# Redesigning a minibinder for uridylate kinase

The target was uridylate kinase from Metallosphaera sedula.

Target sequence: MKLVIKVTGKFFDDQGDKTPLSSAIRSLVQEGHRVALVTGGGTTARKYISLGRSLNLNEASLDLLGIWVARLNAFLMALSMPDLAYSRIPESLEQFLEYWGHGKVVVVGGFQPGQSTAAVSALVAEAISADYLVMVTTVEGVFDSDPKKNPNAKFLPRVTTTELKSILENTQSVKAGTYELLDPMAMKIVERSRIKVIVTSVDKIGKLTRIIKGEETASIVEPV

Starting binder: HDDDDDDRDADEQIEAQMQALMEEMLELQEKMGELLEEGAEAKDDGDDERRARLRRQVLDALADLSRKFDQFQALAEQLRDRRRRRR

In silico complex, binder last:
Amino acid sequence: MKLVIKVTGKFFDDQGDKTPLSSAIRSLVQEGHRVALVTGGGTTARKYISLGRSLNLNEASLDLLGIWVARLNAFLMALSMPDLAYSRIPESLEQFLEYWGHGKVVVVGGFQPGQSTAAVSALVAEAISADYLVMVTTVEGVFDSDPKKNPNAKFLPRVTTTELKSILENTQSVKAGTYELLDPMAMKIVERSRIKVIVTSVDKIGKLTRIIKGEETASIVEPV
Amino acid sequence: HDDDDDDRDADEQIEAQMQALMEEMLELQEKMGELLEEGAEAKDDGDDERRARLRRQVLDALADLSRKFDQFQALAEQLRDRRRRRR
Repeated sequence: MKLVIKVTGKFFDDQGDKTPLSSAIRSLVQEGHRVALVTGGGTTARKYISLGRSLNLNEASLDLLGIWVARLNAFLMALSMPDLAYSRIPESLEQFLEYWGHGKVVVVGGFQPGQSTAAVSALVAEAISADYLVMVTTVEGVFDSDPKKNPNAKFLPRVTTTELKSILENTQSVKAGTYELLDPMAMKIVERSRIKVIVTSVDKIGKLTRIIKGEETASIVEPV
Repeated sequence: HDDDDDDRDADEQIEAQMQALMEEMLELQEKMGELLEEGAEAKDDGDDERRARLRRQVLDALADLSRKFDQFQALAEQLRDRRRRRR
């Protein structure tokens, strides 16, 4: 299969061991999958953006702060897999497609201001006609409400993009960080190209090969 | 032979330059974080001139990071081309 794996930037916020992710990517490739890896900026990028507002940076410059955090995460990740990963990090979709043509894992951070790394992952998935976009985040999957605020939140093994939009709108009045899986641009791309999305946790990175086979608990977001 | 040792030394020099650039990029990101935190303090102090200076330093750091990133990627491509020629 062709897989786009988007990993929350929270995975990179500490000087954490990158081996679980690199081992998971290696296992996917060994099973015959082609993989693109997209790294987020995480809490570091959000912190830089928030602090940058105190300096009166314009929105494009704030986005560049976040993009460069994500790009550095992508860069360090590619260096951890020198036998698997293409040596360059694309800064545009055109560069991504060029590097993808070499048959290696391509690691991606951000492209340009105005595009989140979630939107980048959806664009990449669209461009390669991916079988899945896998969102590796801080929750086990999609719940009917924020599981960090509601201990009775119900896990949803399958949802539509329509249902997910409704759930995300209802949680916007609370802190949106952990539960912002697909922003409006990413959602629109997923819908228009009918991309299937898997949502899982960073805690299950070692089980990605089983998750894509349906052998582990995860949420599937069906485009409608 | 001596030609094999010279190629190995040249590759090791490229790898050392790449390692140094990686360390410089990590240091530059840390510096950006420090400048951004200092900017929040300057805002709290109402020090508009200091905020403007810090804003310029953050933008300069972003430009430096971009240049170092390009340099690293050029070296990585050079190393890959050298290894391919020896096969």

All structures and binding outcomes here are model predictions, and experiments might show otherwise.

## Design 1: L26M and L62V

The L26M/L62V variant showed poorer predicted binding, so the starting binder remained the running best. In binder helix 1, L26 had rested against target L72 and L76, whereas methionine kept only L76. In helix 2, L62 had nestled among target L64, L65 and W68, which the shorter valine grazed at best. Thinner hydrophobic packing at either site could explain the loss.

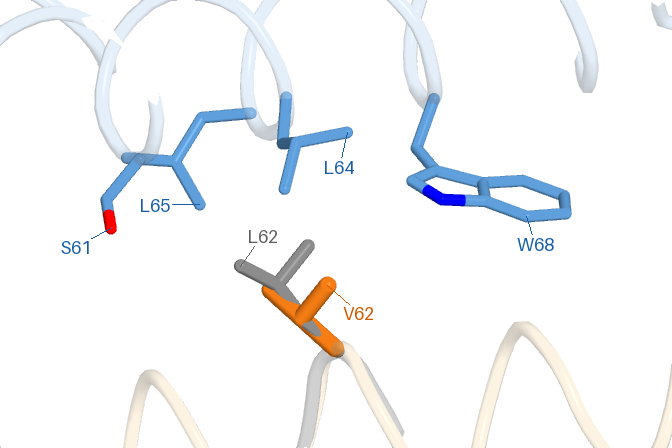
L62V near target L64, L65 and W68, with the old side chain gray, the new one orange and target residues blue. The close-ups each come from a single predicted structure, whose polar contacts are dashed; a bond that most other predictions lack is treated as absent in the text.

## Design 2: M18Q and A76G

Introduced into the running best, M18Q and A76G produced a predicted gain in binding, and both were carried forward. Position 18, in helix 1, had no lasting target contact before or after. In helix 2, A76 had only brushed target S87, and glycine made no stable contact. The contacts did not explain the gain.

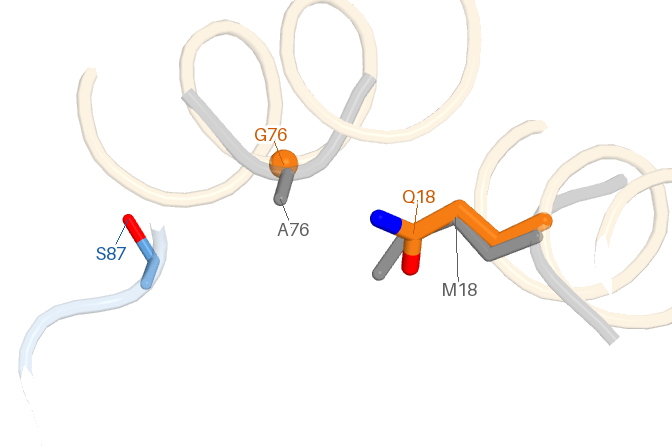
A76G and M18Q, with target S87.

## Design 3: Q29E and K43E

In the Q29E/K43E variant, the binder's modelled hold on the target was much weaker, and the pair was dropped. Both helix 1 sites kept their neighbours: target Y48 and L72 for position 29, and target S54 for position 43. Each glutamate formed a hydrogen bond, although Q29's backbone bond to Y48 disappeared. Placing a negative charge against the greasy Y48/L72 surface may have been costly, and binder L62 also lost target L64.

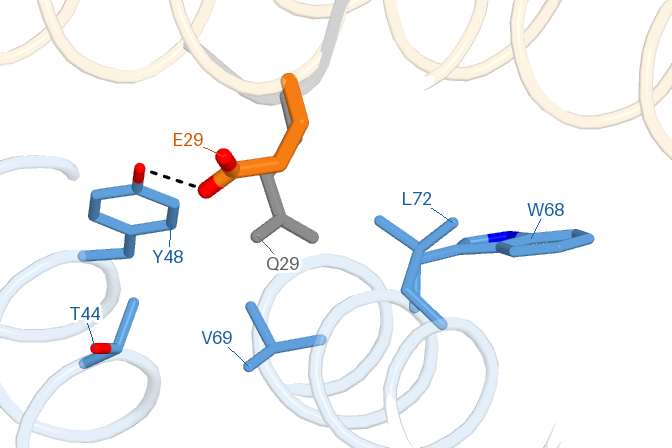
Q29E near target Y48, W68, V69 and L72.

## Design 4: L59F and F69Y

From what the model said, L59F with F69Y likely had little effect on binding, and the running best stood. In helix 2, F59 kept leucine's contact with target L57 and added S61. Y69 retained target F75 and I89 and hydrogen-bonded to the I89 backbone, but gave up W68 and E91. These gains and losses may have cancelled.

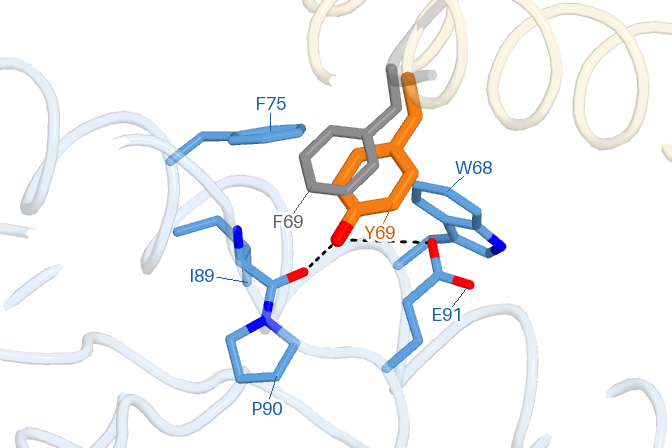
F69Y near target W68, F75, I89 and E91.

## Design 5: L26A and A40D

The L26A/A40D variant showed far poorer predicted binding and was set aside. Alanine at helix 1 position 26 no longer reached target L72 or L76. Further along, D40 pressed against target L51 and S54, which A40 had just skimmed, and hydrogen-bonded to S54. Lost hydrophobic contact and a charge beside a leucine were both plausible costs.

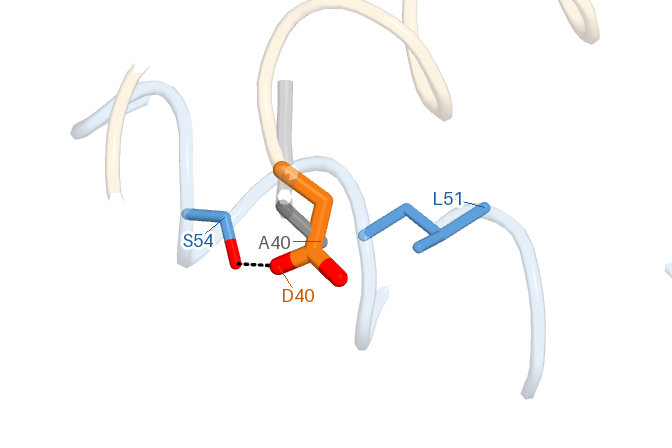
A40D beside target L51 and S54.

## Design 6: L54A and V58T

Introduced into the running best, L54A and V58T produced a large predicted loss in binding, and neither was kept. In helix 2, L54 had leaned on target L55, which alanine scarcely reached. T58 put a polar group near target L55 and L65, contacting them as faintly as valine had. Binder R55 also lost its hydrogen bond to the target L55 backbone. This patch probably needed fuller nonpolar cover.

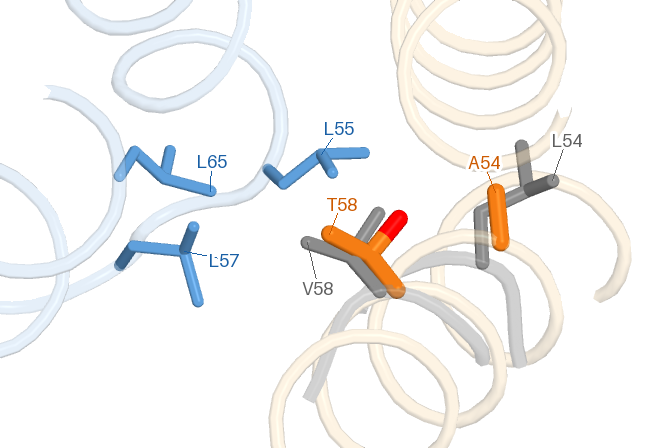
V58T and L54A near target L55, L57 and L65.

## Design 7: R51H and D70N

In the R51H/D70N variant, the binder's predicted hold was essentially unchanged, so the running best stayed. In helix 2, histidine preserved arginine's hydrogen bond to the target S54 backbone and added contacts with L55 and N56. N70 removed a negative charge close to target E91, but relieving that apparent repulsion brought no net benefit in this pair.

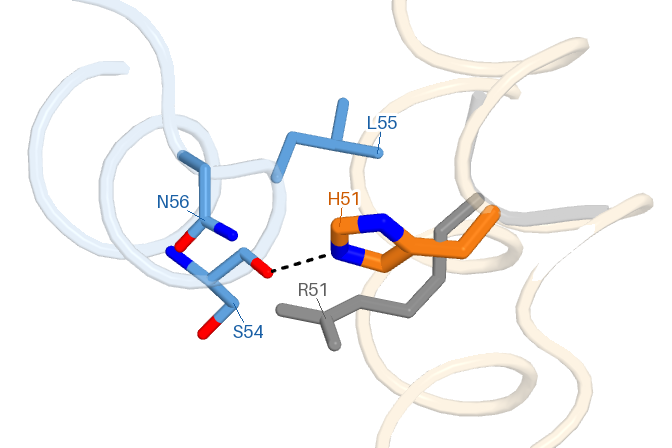
R51H beside target S54, L55 and N56.

## Design 8: F69G and Q78E

According to the model, F69G with Q78E likely enhanced binding, and this design became the running best. Position 78, in helix 2, stayed clear of the target. On the same helix, F69 had contacted target W68, F75, I89 and E91, while glycine only grazed F75.

Elsewhere, binder M25 gained target L72 as binder L26 lost it, and binder M32 gained target Y48 and L65. Removing the ring may have let helix 1 settle differently, which would fit the lack of benefit from the equally bulky tyrosine. Neither replacement was tested alone, however.

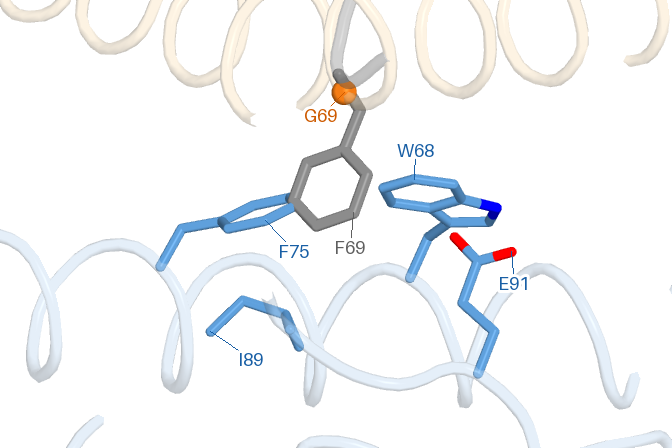
F69G near target W68, F75, I89 and E91.

## Design 9: R51E and Q73M

The R51E/Q73M variant showed much poorer computed binding and was discarded. In helix 2, E51 contacted target L55 and traded the hydrogen bond to the S54 backbone for one to N56. M73 still lay against target F75, R88 and I89, but lacked glutamine's bond to the I89 backbone. Neither new side chain can ordinarily donate a hydrogen bond to a backbone carbonyl, which may explain the drop.

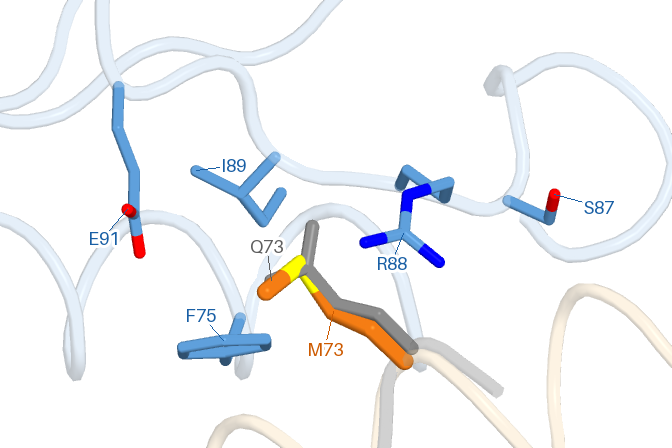
Q73M near target F75, R88 and I89.

## Design 10: R51K and F72N

Introduced into the running best, R51K and F72N produced a steep predicted loss in binding and were not retained. In helix 2, lysine touched target L55 but missed the S54 backbone bond, so positive charge alone did not preserve it. The small, polar N72 abandoned phenylalanine's packing on target F75 and L79, and binder Q73 lost its bond to target I89. The design had probably loosened at both ends of the interface.

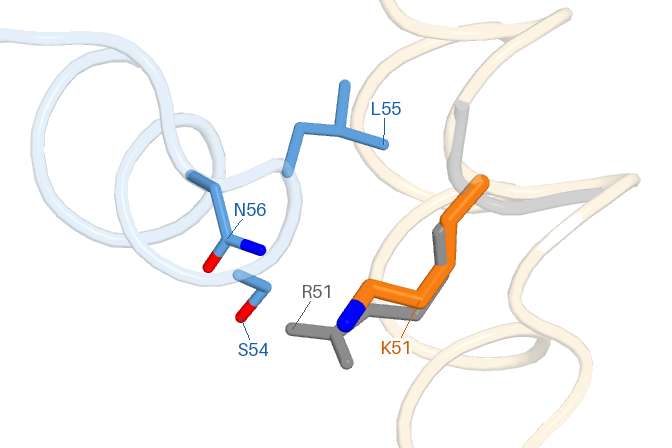
R51K beside target S54, L55 and N56.

## Design 11: F72W and Q73N

In the F72W/Q73N variant, the binder's modelled hold was about the same, leaving the running best in place. In helix 2, tryptophan kept target F75 and L79 covered and added a hydrogen bond to the S87 backbone. N73 packed only on target R88, yet still bonded to the I89 backbone. Conserving an aromatic ring and an amide seemed sufficient here.

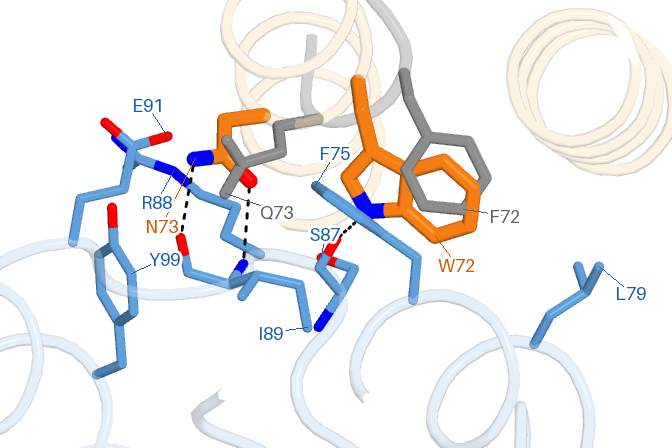
Q73N and F72W near target F75, L79, S87, R88 and I89.

## Design 12: E77G and R80M

The model suggested that E77G with R80M likely left binding unchanged, and neither was adopted. In helix 2, glycine gave up E77's salt bridge with target R88. M80 kept arginine's contact with target Y86 and added S87 and K104. Either the salt bridge contributed little or the new packing offset its loss.

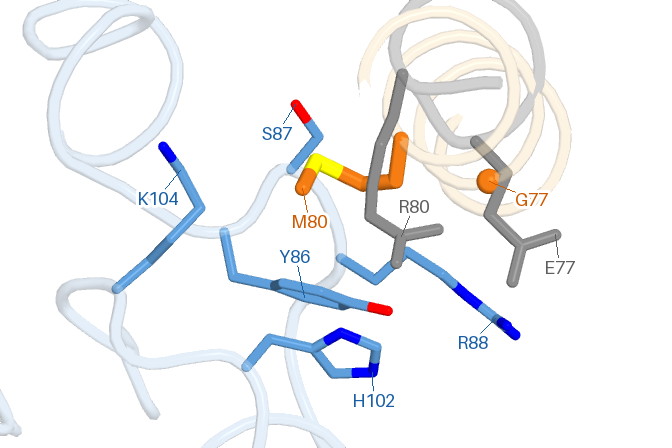
R80M and E77G near target Y86, S87, R88 and K104.

## Design 13: M22L and F72W

The M22L/F72W variant showed unchanged predicted binding and did not displace the running best. In helix 1, L22 kept target F75, L76 and L79 but lost L72, which binder L26 picked up in exchange for L76. In helix 2, W72 again covered target F75 and L79. This hydrophobic patch appeared to tolerate similar large, nonpolar side chains.

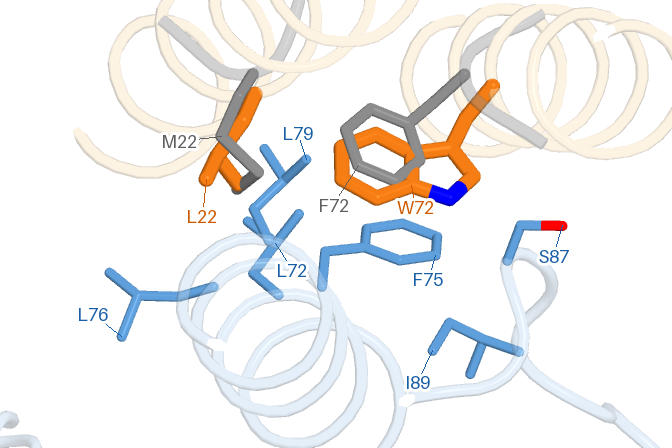
M22L and F72W near target L72, F75, L76 and L79.

## Design 14: L36F and A40K

Introduced into the running best, L36F and A40K produced a predicted loss in binding and were left out. In helix 1, F36 added target G52 and L55 to leucine's contacts with Y48, L51 and L65. K40, like alanine, only skimmed target L51 and S54. Binder M32 lost target Y48 and binder L62 lost target L64, so the larger ring may have crowded its neighbours, though the new charge could also have mattered.

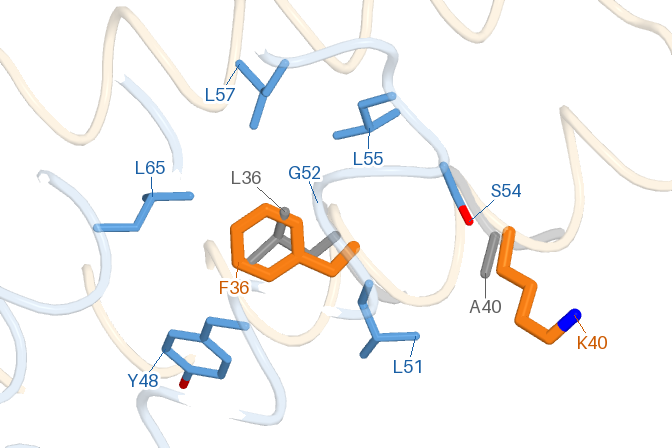
L36F and A40K near target Y48, L51, G52, S54, L55 and L65.

## Design 15: R55L and A74L

In the R55L/A74L variant, the binder's predicted hold was far weaker, and the running best stood. In helix 2, leucine at 55 still contacted target L55 and L57 but could not make arginine's hydrogen bond to the L55 backbone. L74 lost alanine's faint contact with target R88. Binder R51 also lost its bond to target S54, and binder L54 its packing on target L55, suggesting that these interactions supported one another.

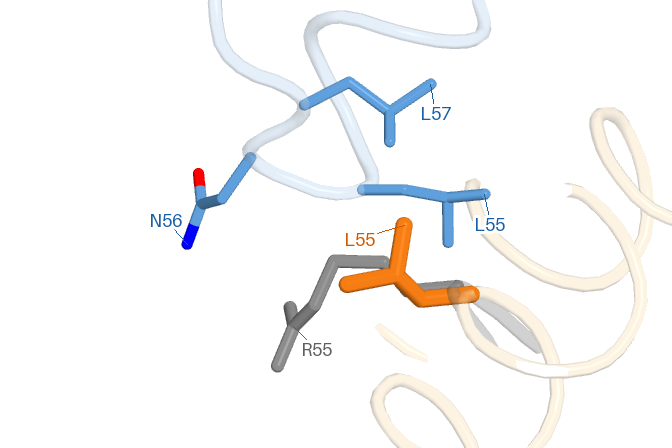
R55L near target L55, N56 and L57.

## The overall best

Design 8 was the overall best, carrying M18Q, F69G, A76G and Q78E. Its predicted binding was far better than the starting binder's, and its interface was modelled with confidence.

Final sequence: HDDDDDDRDADEQIEAQQQALMEEMLELQEKMGELLEEGAEAKDDGDDERRARLRRQVLDALADLSRKGDQFQALGEELRDRRRRRR

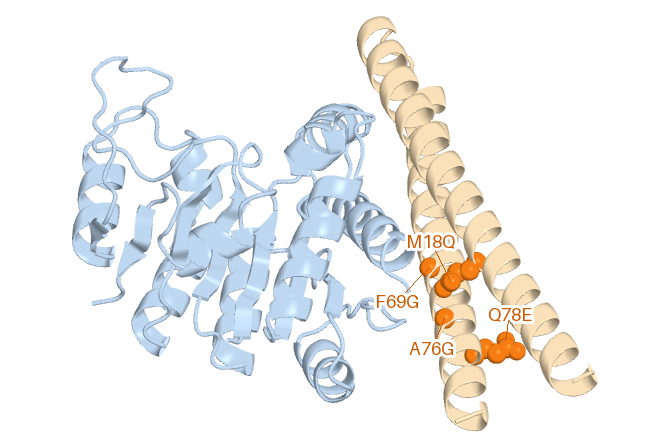
The final complex, with the target pale blue, the binder pale orange and side chains that differ from the start as orange spheres.

## What this target wants from a binder

Because replacements came in pairs, each preference is an inference. The predictions favored large nonpolar side chains along the target's helices: methionine or leucine at binder position 22 and an aromatic ring at 72 over target F75 and L79, and leucines at 26, 36, 54 and 62 against target L76, Y48/L51, L55 and L64/L65/W68, respectively. Binder M25, M32 and L65, never varied, completed this surface, with neutral Q29 against target Y48.

They also favored hydrogen-bond donors facing the target's backbone: arginine or histidine at binder position 51 for S54, arginine at 55 for L55, and glutamine or asparagine at 73 for I89.

The predictions argued against losing those bonds, shrinking the hydrophobic anchors, or putting a charge at 29 or 40 or an acid at 43. More contact was not always favored: the design with phenylalanine at 36 fared worse, and the best had glycine at 69.